A protein surface that mixes oily and charged side chains poses an awkward chemical problem: covering the oily ones is favorable, but any charge buried along with them loses its water and needs a new partner. The largely helical site considered here, on a Sigma-70-like protein from Pseudonocardia, is such a surface, and the binder is a nanobody. All structures and binding effects described are computed predictions, and none has been measured.

Target sequence: MVPGARELAGLLRGIRGGDLDALRRLYDATGALVFGTLFTALQDQDRATEATERCFLWLWRTAPSVDSGHPCALTFLLRAVRRELADPPPEP

Starting nanobody: DVQLVESGGGLVQAGGSLRLSCAASGFTFRYAVMYWGRQAPGKGREWVSDIDPATGDTYYASSVKGRFTISRDNAKNTLYLQMNNLKPEDTALYYCVKFFIRDGQLLNVWGQGTQVTVSS

Predicted starting complex, target first:
């Protein structure tokens, strides 16, 4: 499923330092969960894919401002998912 | 093929201005998730600015906020970064990046970058 808390903290530290490979590895571990949650709500594959991309950019953008004592990157991704679902982009 | 071509860099005195352009092709630009990054000599990569393609909201690194302005032109498939009041610390290779998911993988595409050098 997802890596344990120590491994996720390491990926988040890499992401905060600008390591795009850490971001890719986090996507590999969590992307299906993020997409599945968004698809269940949006019921549109293209919209869910675009929303997933925005969630990971949001994480990339906000990681430098994250308190180092905070929980794992999955918690941040689920917050991003909730933000997407509260204010979804218009349908094409 | 996805292509990103940065331009507009150069040598400028401190306090000066430059406008960077990123010409994009090979994908649908209107909803593309893109950002500007930079890398100073001997330093790691730094996210600089992005603009949300759906909402138009803009975001900036704290070191450039108030001095840099990101914009996009969907008709020209071009992302811009207006850089004002440049400082020697802004000296870096500037590049644009396209985020996307293909075949279950997160991919990043970037161009060769455009060099910005700020002299005192």
């Amino acid at each position: 499923m997802v890596p344990g808390a120590r491994e996720l903290a390491g990926l988040l530290r890499g992401i905060r330092g600008g390591d795009l490979d850490a971001l890719r590895r986090l996507y590999d571990a969590t992307g299906a969960l993020v997409f599945g949650t968004l698809f269940t709500a949006l019921q549109d594959q293209d919209r869910a894919t675009e929303a997933t991309e925005r969630c990971f950019l949001w994480l990339w953008r906000t990681a430098p401002s994250v308190d180092s004592g905070h929980p794992c990157a999955l918690t941040f991704l689920l917050r991003a998912v909730r933000r997407e679902l509260a204010d979804p982009p218009p349908e094409p | 093929d996805v292509q990103l071509v940065e331009s507009g860099g150069g040598l400028v005195q401190a306090g000066g201005s430059l406008r960077l352009s990123c010409a994009a092709s090979g994908f649908t630009f209107r909803y593309a998730v893109m950002y500007w990054g930079r890398q100073a000599p001997g330093k790691g990569r730094e996210w600089v600015s992005d603009i949300d393609p759906a909402t138009g909201d803009t975001y900036y690194a704290s070191s450039v906020k108030g001095r840099f302005t990101i914009s996009r032109d969907n008709a020209k498939n071009t992302l811009y970064l207006q850089m004002n009041n440049l400082k020697p610390e802004d000296t870096a290779l500037y590049y644009c990046v396209k985020f996307f998911i293909r075949d279950g993988q997160l991919l990043n595409v970037w161009g060769q970058g455009t060099q910005v050098t700020v002299s005192s």

Residues are numbered sequentially along each chain, not by an antibody scheme. The nanobody meets the target with its three binding loops, CDR1, CDR2 and CDR3, and part of its framework. Each variant is compared with the parent, meaning the best design so far, from which it is made.

The p.Ala54Val variant shows essentially unchanged predicted binding. In CDR2, Ala54 rests against Pro89 in a target loop, and the larger valine reaches Pro90 as well. That extra contact appears to be worth little, and the parent keeps its alanine.

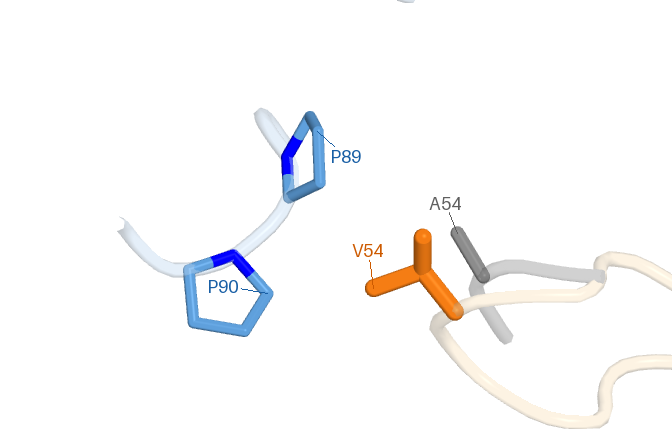
The p.Ala54Val swap is shown with the old side chain in gray, the new one in orange, and target Pro89 and Pro90 in blue. Throughout, dashed lines are the polar contacts of just the one model drawn; the discussion ignores those that don't recur across predictions.

Given p.Tyr31Met and p.Asp50Arg, the model would expect greatly diminished binding. Tyr31 in CDR1 only grazes target Glu50, whereas Asp50 in CDR2 lies against target Leu57 and forms a salt bridge with Arg61. The variant cannot be placed reliably on the target. Setting a positive charge opposite that arginine is a plausible cause, though the swaps are not separated.

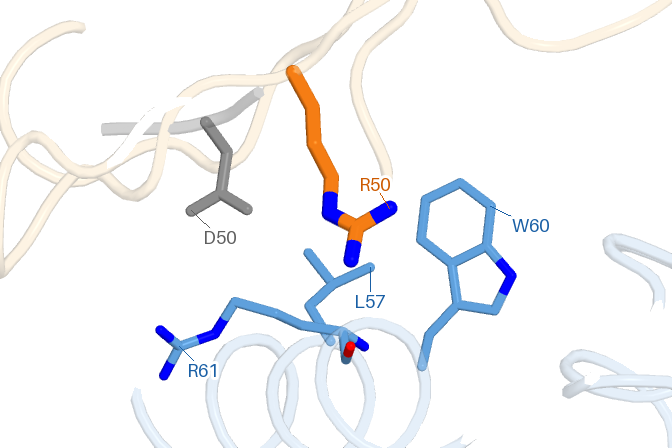
The p.Asp50Arg swap is shown with target Leu57, Trp60 and Arg61.

Predicted consequence of p.Tyr35Glu with p.Phe99Arg: roughly preserved binding. In the parent, Tyr35 of CDR1 touches target Leu57 and Trp60 and hydrogen-bonds to the latter, while Phe99 of CDR3 covers target Leu23, Phe56 and Leu57. The variant docks differently, with its Glu35 finding no lasting partner and its Arg99 just brushing Leu57 and Trp60. These sparse contacts do not explain the tie, and the parent stays.

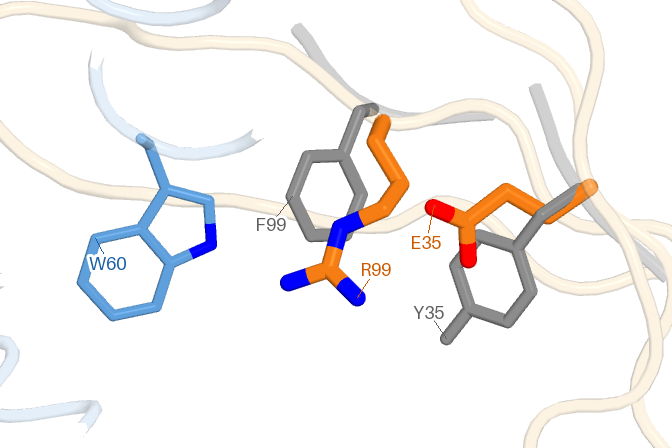
The p.Phe99Arg and p.Tyr35Glu swaps appear near target Trp60, with the old binder laid onto the new pose.

The variant with p.Asp52Tyr and p.Leu106Ile shows poorer predicted binding. Beforehand, Asp52 in CDR2 lightly touches target Arg54, and Leu106 in CDR3 sits against target Leu23 and Tyr27. Afterward, no dependable complex emerges. One swap trades a charge for a bulky ring and the other moves a branch point, but this pair alone cannot tell us which is responsible.

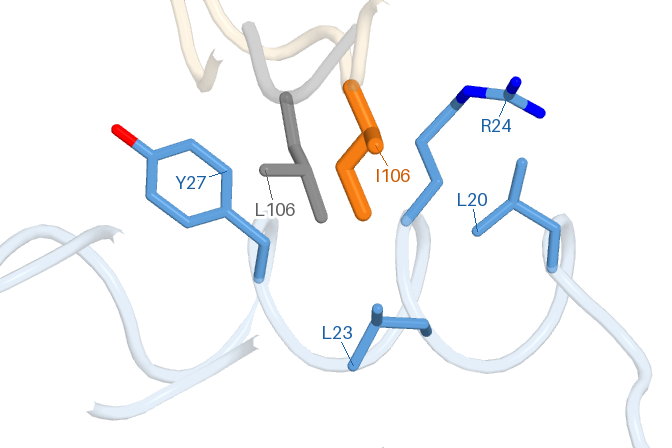
The p.Leu106Ile swap is shown among target Leu20, Leu23, Arg24 and Tyr27.

Given p.Phe99Ser, the model would expect diminished binding. The parent's ring spans target Leu23, Phe56 and Leu57, and with serine in its place the docking becomes uncertain. A small polar side chain probably cannot cover this hydrophobic patch as the parent's pose requires, so the binder keeps Phe99.

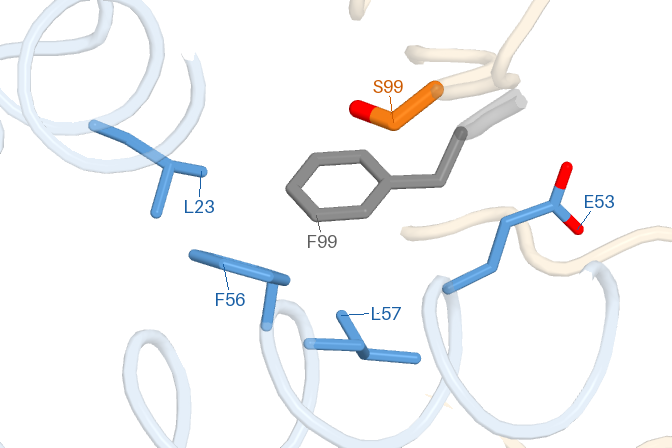
The p.Phe99Ser swap is shown with target Leu23, Glu53, Phe56 and Leu57.

Predicted consequence of p.Val33Ala with p.Asn108Gln: greatly strengthened binding. Val33 in CDR1 contacts only target Leu57, yet the smaller alanine meets Glu53, Arg54 and Leu57. In CDR3, Asn108 skims target Leu20, and glutamine skims Leu23 too. Binder Tyr31 also gains a backbone hydrogen bond to target Arg54 and settles against Pro89 and Pro90, although binder Tyr35 loses its hydrogen bond and framework Trp110 leaves target Leu20. A smaller side chain may let CDR1 approach more closely, but neither swap can be credited alone. Both pass into the new parent.

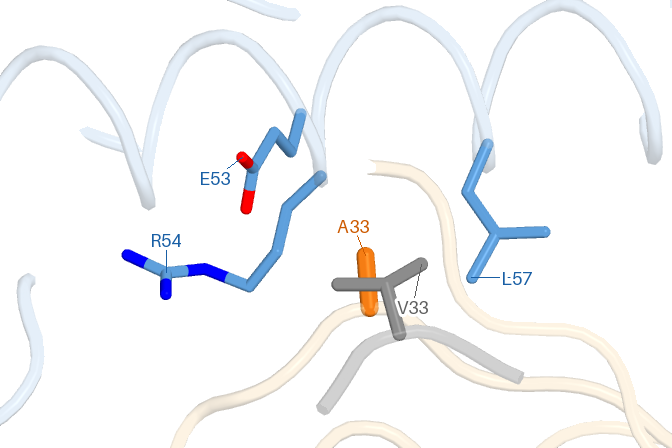
The p.Val33Ala swap is shown with target Glu53, Arg54 and Leu57.

The p.Leu106Ile variant shows better predicted binding and becomes the parent. Leucine and isoleucine both contact target Leu23, Tyr27 and Phe56 here, so the visible changes lie elsewhere: binder Tyr35 regains its hydrogen bond to target Trp60, and binder Gln108 presses more fully on target Leu20 and Leu23. Branching nearer the backbone may adjust how the loop sits. This casts suspicion on p.Asp52Tyr in the earlier pairing, though the parent has changed since then.

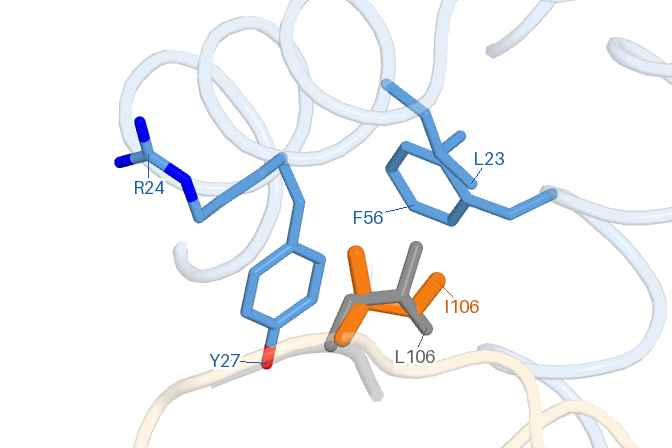
The p.Leu106Ile swap is shown with target Leu23, Arg24, Tyr27 and Phe56.

Given p.Phe100Leu, the model would expect improved binding. This CDR3 position makes only glancing contact with target Glu53 before and after the swap, and binder Ala54 loses its contact with target Pro89. The contacts offer no clear reason for the gain. Leu100 is carried forward in the new parent.

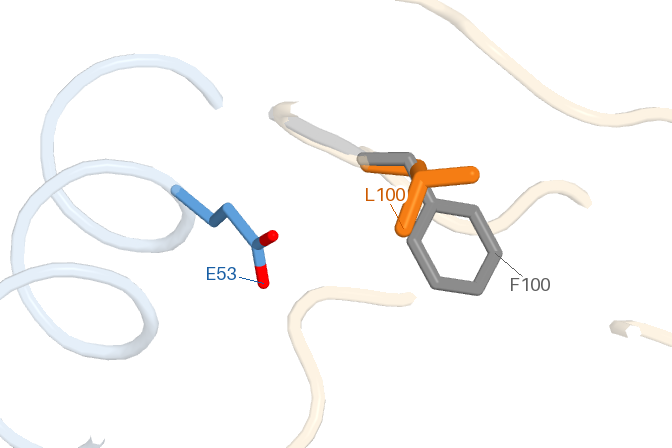
The p.Phe100Leu swap is shown beside target Glu53.

Predicted consequence of p.Tyr31Gln with p.Asp50Val: greatly weakened binding. The parent's Tyr31 lies on target Pro89 and Pro90 and makes a backbone hydrogen bond to Arg54, while its Asp50 pairs with target Arg61. The variant has no trustworthy pose. Glutamine lacks the flat aromatic face that suits proline, and valine cannot form a salt bridge, so either loss could matter.

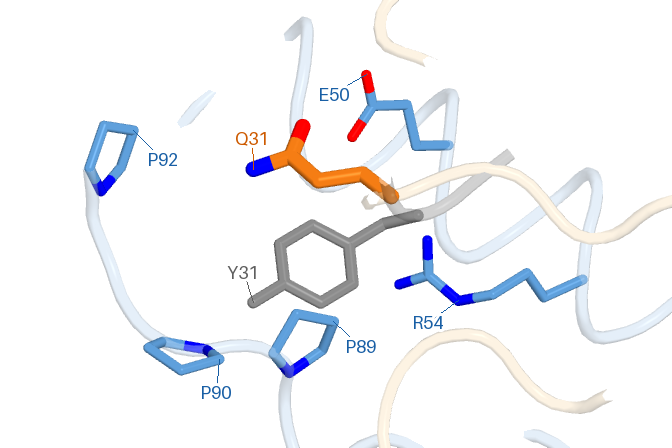
The p.Tyr31Gln swap appears with target Glu50, Arg54, Pro89, Pro90 and Pro92, the variant overlaid on the parent's pose.

The p.Tyr35Gln variant shows much poorer predicted binding. Glutamine still touches target Leu57 but gives up both the packing and the hydrogen bond with Trp60. The rest of CDR1 shifts its contacts: Tyr31 leaves target Pro89 and Pro90, Ala33 leaves target Glu53, and new contacts form with target Asp46 and Pro92. In this pose, tyrosine's ring and hydroxyl seem to hold the loop in register.

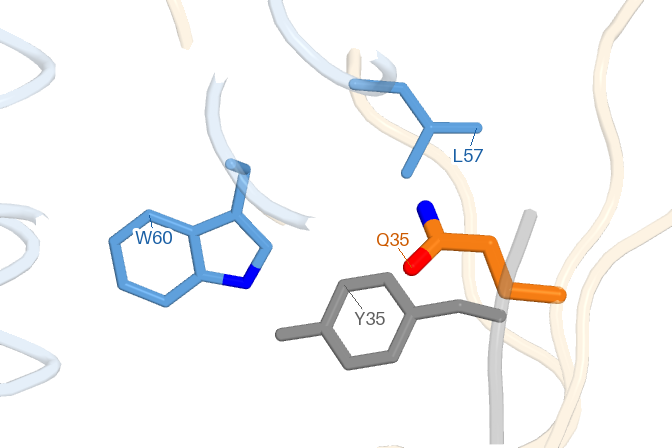
The p.Tyr35Gln swap is shown with target Leu57 and Trp60.

Given p.Ile106Ala, the model would expect sharply diminished binding. Isoleucine reaches target Leu23, Tyr27 and Phe56, while alanine retains only Tyr27. Taken with the comparison to leucine, this suggests that the hydrophobic cluster needs enough bulk to fill it and is also sensitive to shape. The parent keeps Ile106.

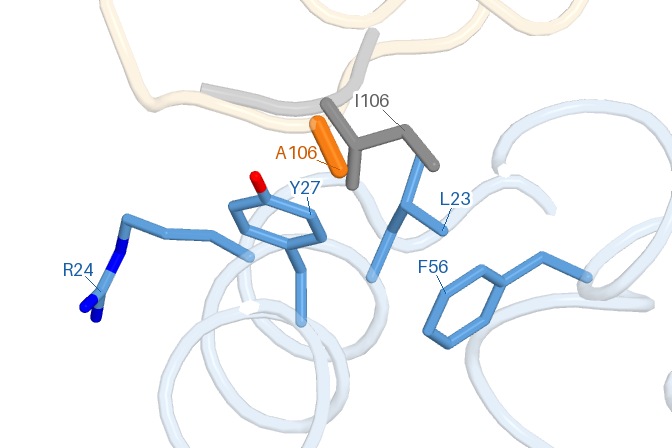
The p.Ile106Ala swap is shown among target Leu23, Arg24, Tyr27 and Phe56.

Predicted consequence of p.Phe99Asn with p.Leu100Ser: severely weakened binding. In this parent, Phe99 contacts target Leu23, Phe56, Leu57 and Trp60, and its neighbor Leu100 just reaches target Glu53. With both made small and polar, the model settles on no convincing arrangement. Losing the ring is the more visible explanation, but position 100 has already mattered despite scant contact and may contribute.

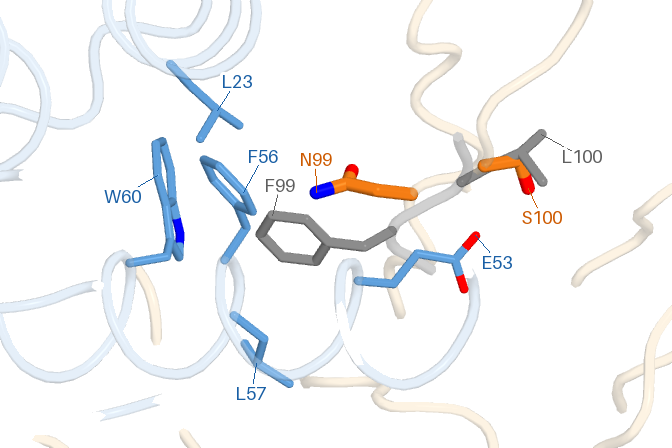
The p.Phe99Asn and p.Leu100Ser swaps appear with target Leu23, Glu53, Phe56, Leu57 and Trp60, the variant overlaid on the parent's pose.

The variant with p.Tyr31Arg and p.Phe99Ile shows poorer predicted binding. Binder Arg31 keeps the backbone hydrogen bond to target Arg54 and the contact with Pro89, but loses Pro90. It adds a salt bridge to target Glu50 while lying against the like-charged target Arg47. Binder Ile99 touches target Glu53 and Leu57, giving up Leu23, Phe56 and Trp60. Small gains along the target's C-terminal loop apparently do not make up the difference, and neither swap is kept.

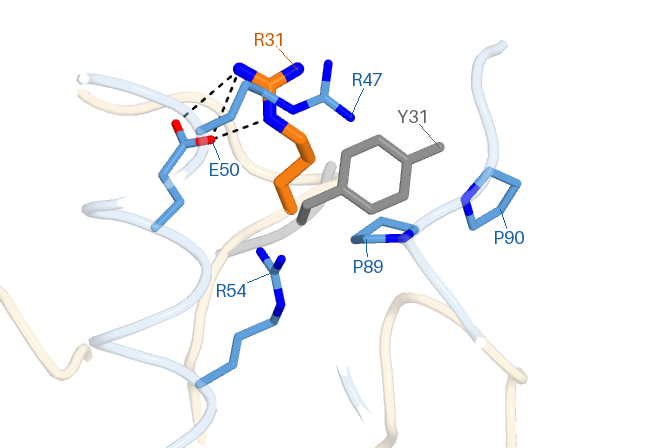
The p.Tyr31Arg swap is shown with target Arg47, Glu50, Arg54, Pro89 and Pro90.

Given p.Asp50Ile and p.Ile101Thr, the model would expect greatly diminished binding. Ile101 in CDR3 nestles against target Tyr27, Thr49, Thr52 and Glu53, with a backbone hydrogen bond to Glu53. Threonine offers less nonpolar surface, and replacing binder Asp50 removes the charge that pairs with target Arg61. The variant's placement is unresolved, as is each swap's share of the loss.

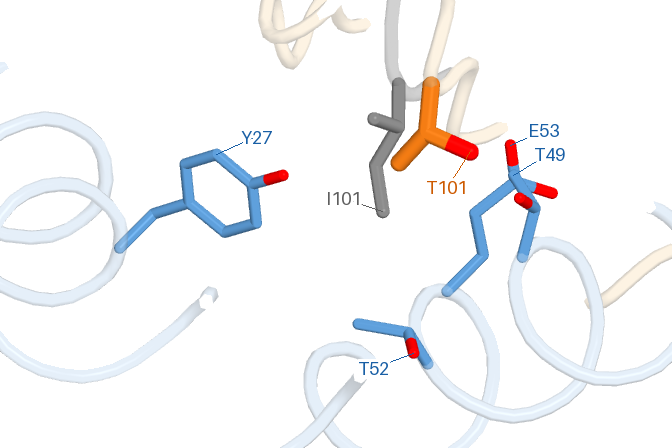
The p.Ile101Thr swap appears with target Tyr27, Thr49, Thr52 and Glu53, the variant overlaid on the parent's pose.

Predicted consequence of p.Asp50Trp: greatly weakened binding. Tryptophan spreads over target Leu57, Trp58 and Arg61, but the salt bridge is gone. Binder Tyr35 also loses its hydrogen bond to target Trp60, and binder Tyr59 and Ile106 lose contact with target Arg61 and Leu23, respectively. Extra bulk appears to be no substitute for the negative charge, an inference that fits every variant lacking Asp50.

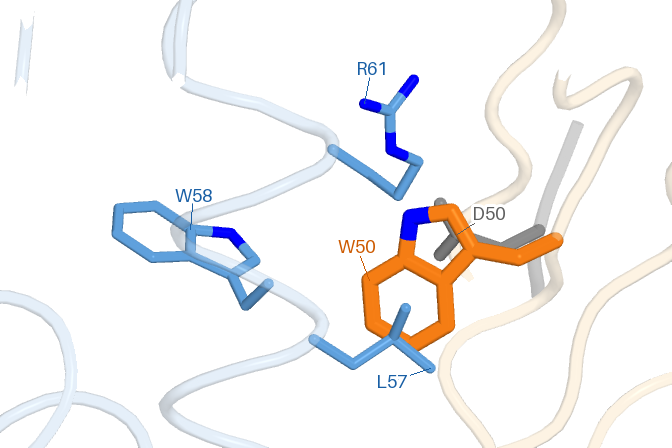
The p.Asp50Trp swap is shown with target Leu57, Trp58 and Arg61.

The p.Phe99Ile variant shows much poorer predicted binding. Isoleucine again meets only target Glu53 and Leu57, and binder Tyr35 and Gln108 lose, respectively, a hydrogen bond and a contact with target Trp60. A new salt bridge from binder Asp52 to target Arg61 does not compensate. Hydrophobicity alone seems insufficient without the ring's breadth. Since the loss is milder when p.Tyr31Arg accompanies this swap, that arginine may help in the Ile99 background.

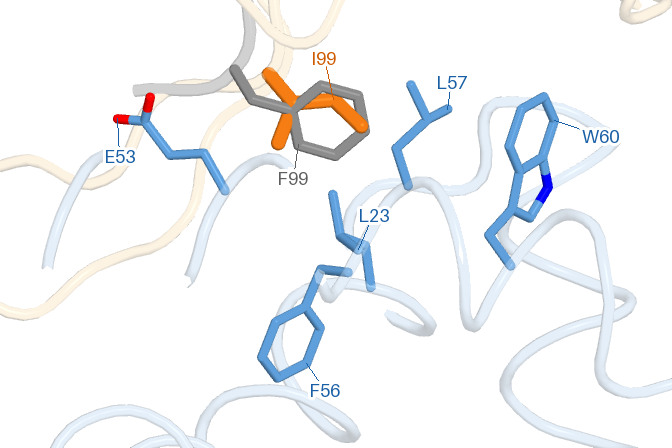
The p.Phe99Ile swap is shown with target Leu23, Glu53, Phe56, Leu57 and Trp60.

The best design in the series carries p.Val33Ala, p.Phe100Leu, p.Leu106Ile and p.Asn108Gln. It is predicted to bind far better than the starting nanobody, and its interface is modelled with confidence.

Final nanobody: DVQLVESGGGLVQAGGSLRLSCAASGFTFRYAAMYWGRQAPGKGREWVSDIDPATGDTYYASSVKGRFTISRDNAKNTLYLQMNNLKPEDTALYYCVKFLIRDGQILQVWGQGTQVTVSS

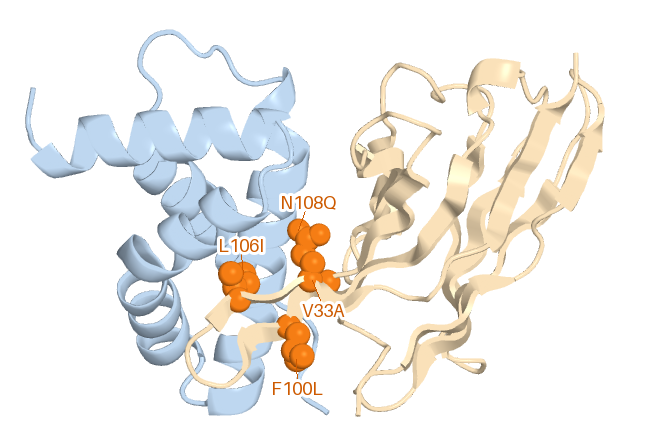
The whole final complex is shown with the target in pale blue, the binder in pale orange, and the side chains that differ from the start as orange spheres.

For this target, the predictions favor a binder that covers the hydrophobic patch of Leu23, Tyr27, Phe56, Leu57 and Trp60 with well-fitted side chains. On the nanobody, that means an aromatic Phe99, a branched Ile106, and a Tyr35 that both leans on target Trp60 and hydrogen-bonds to it. Ile101 extends this surface, though it is never varied alone. Beside the patch, the predictions favor an acidic Asp50 on the binder facing target Arg61. They also favor small Ala33 and longer Gln108 as a pair, and Leu100 for reasons the contacts leave open. In the final model, binder Tyr31 rests on the target's prolines, while binder Asp52 and Lys98 form salt bridges with target Arg83 and Glu53, respectively.

The predictions argue against removing the binder's charge at position 50, shrinking position 106, or replacing the rings at 35 and 99. The one variant that loses both rings without a predicted penalty adopts a different pose and gains nothing by it. Within the favored pose, shape and charge pairing appear to count for more than added bulk.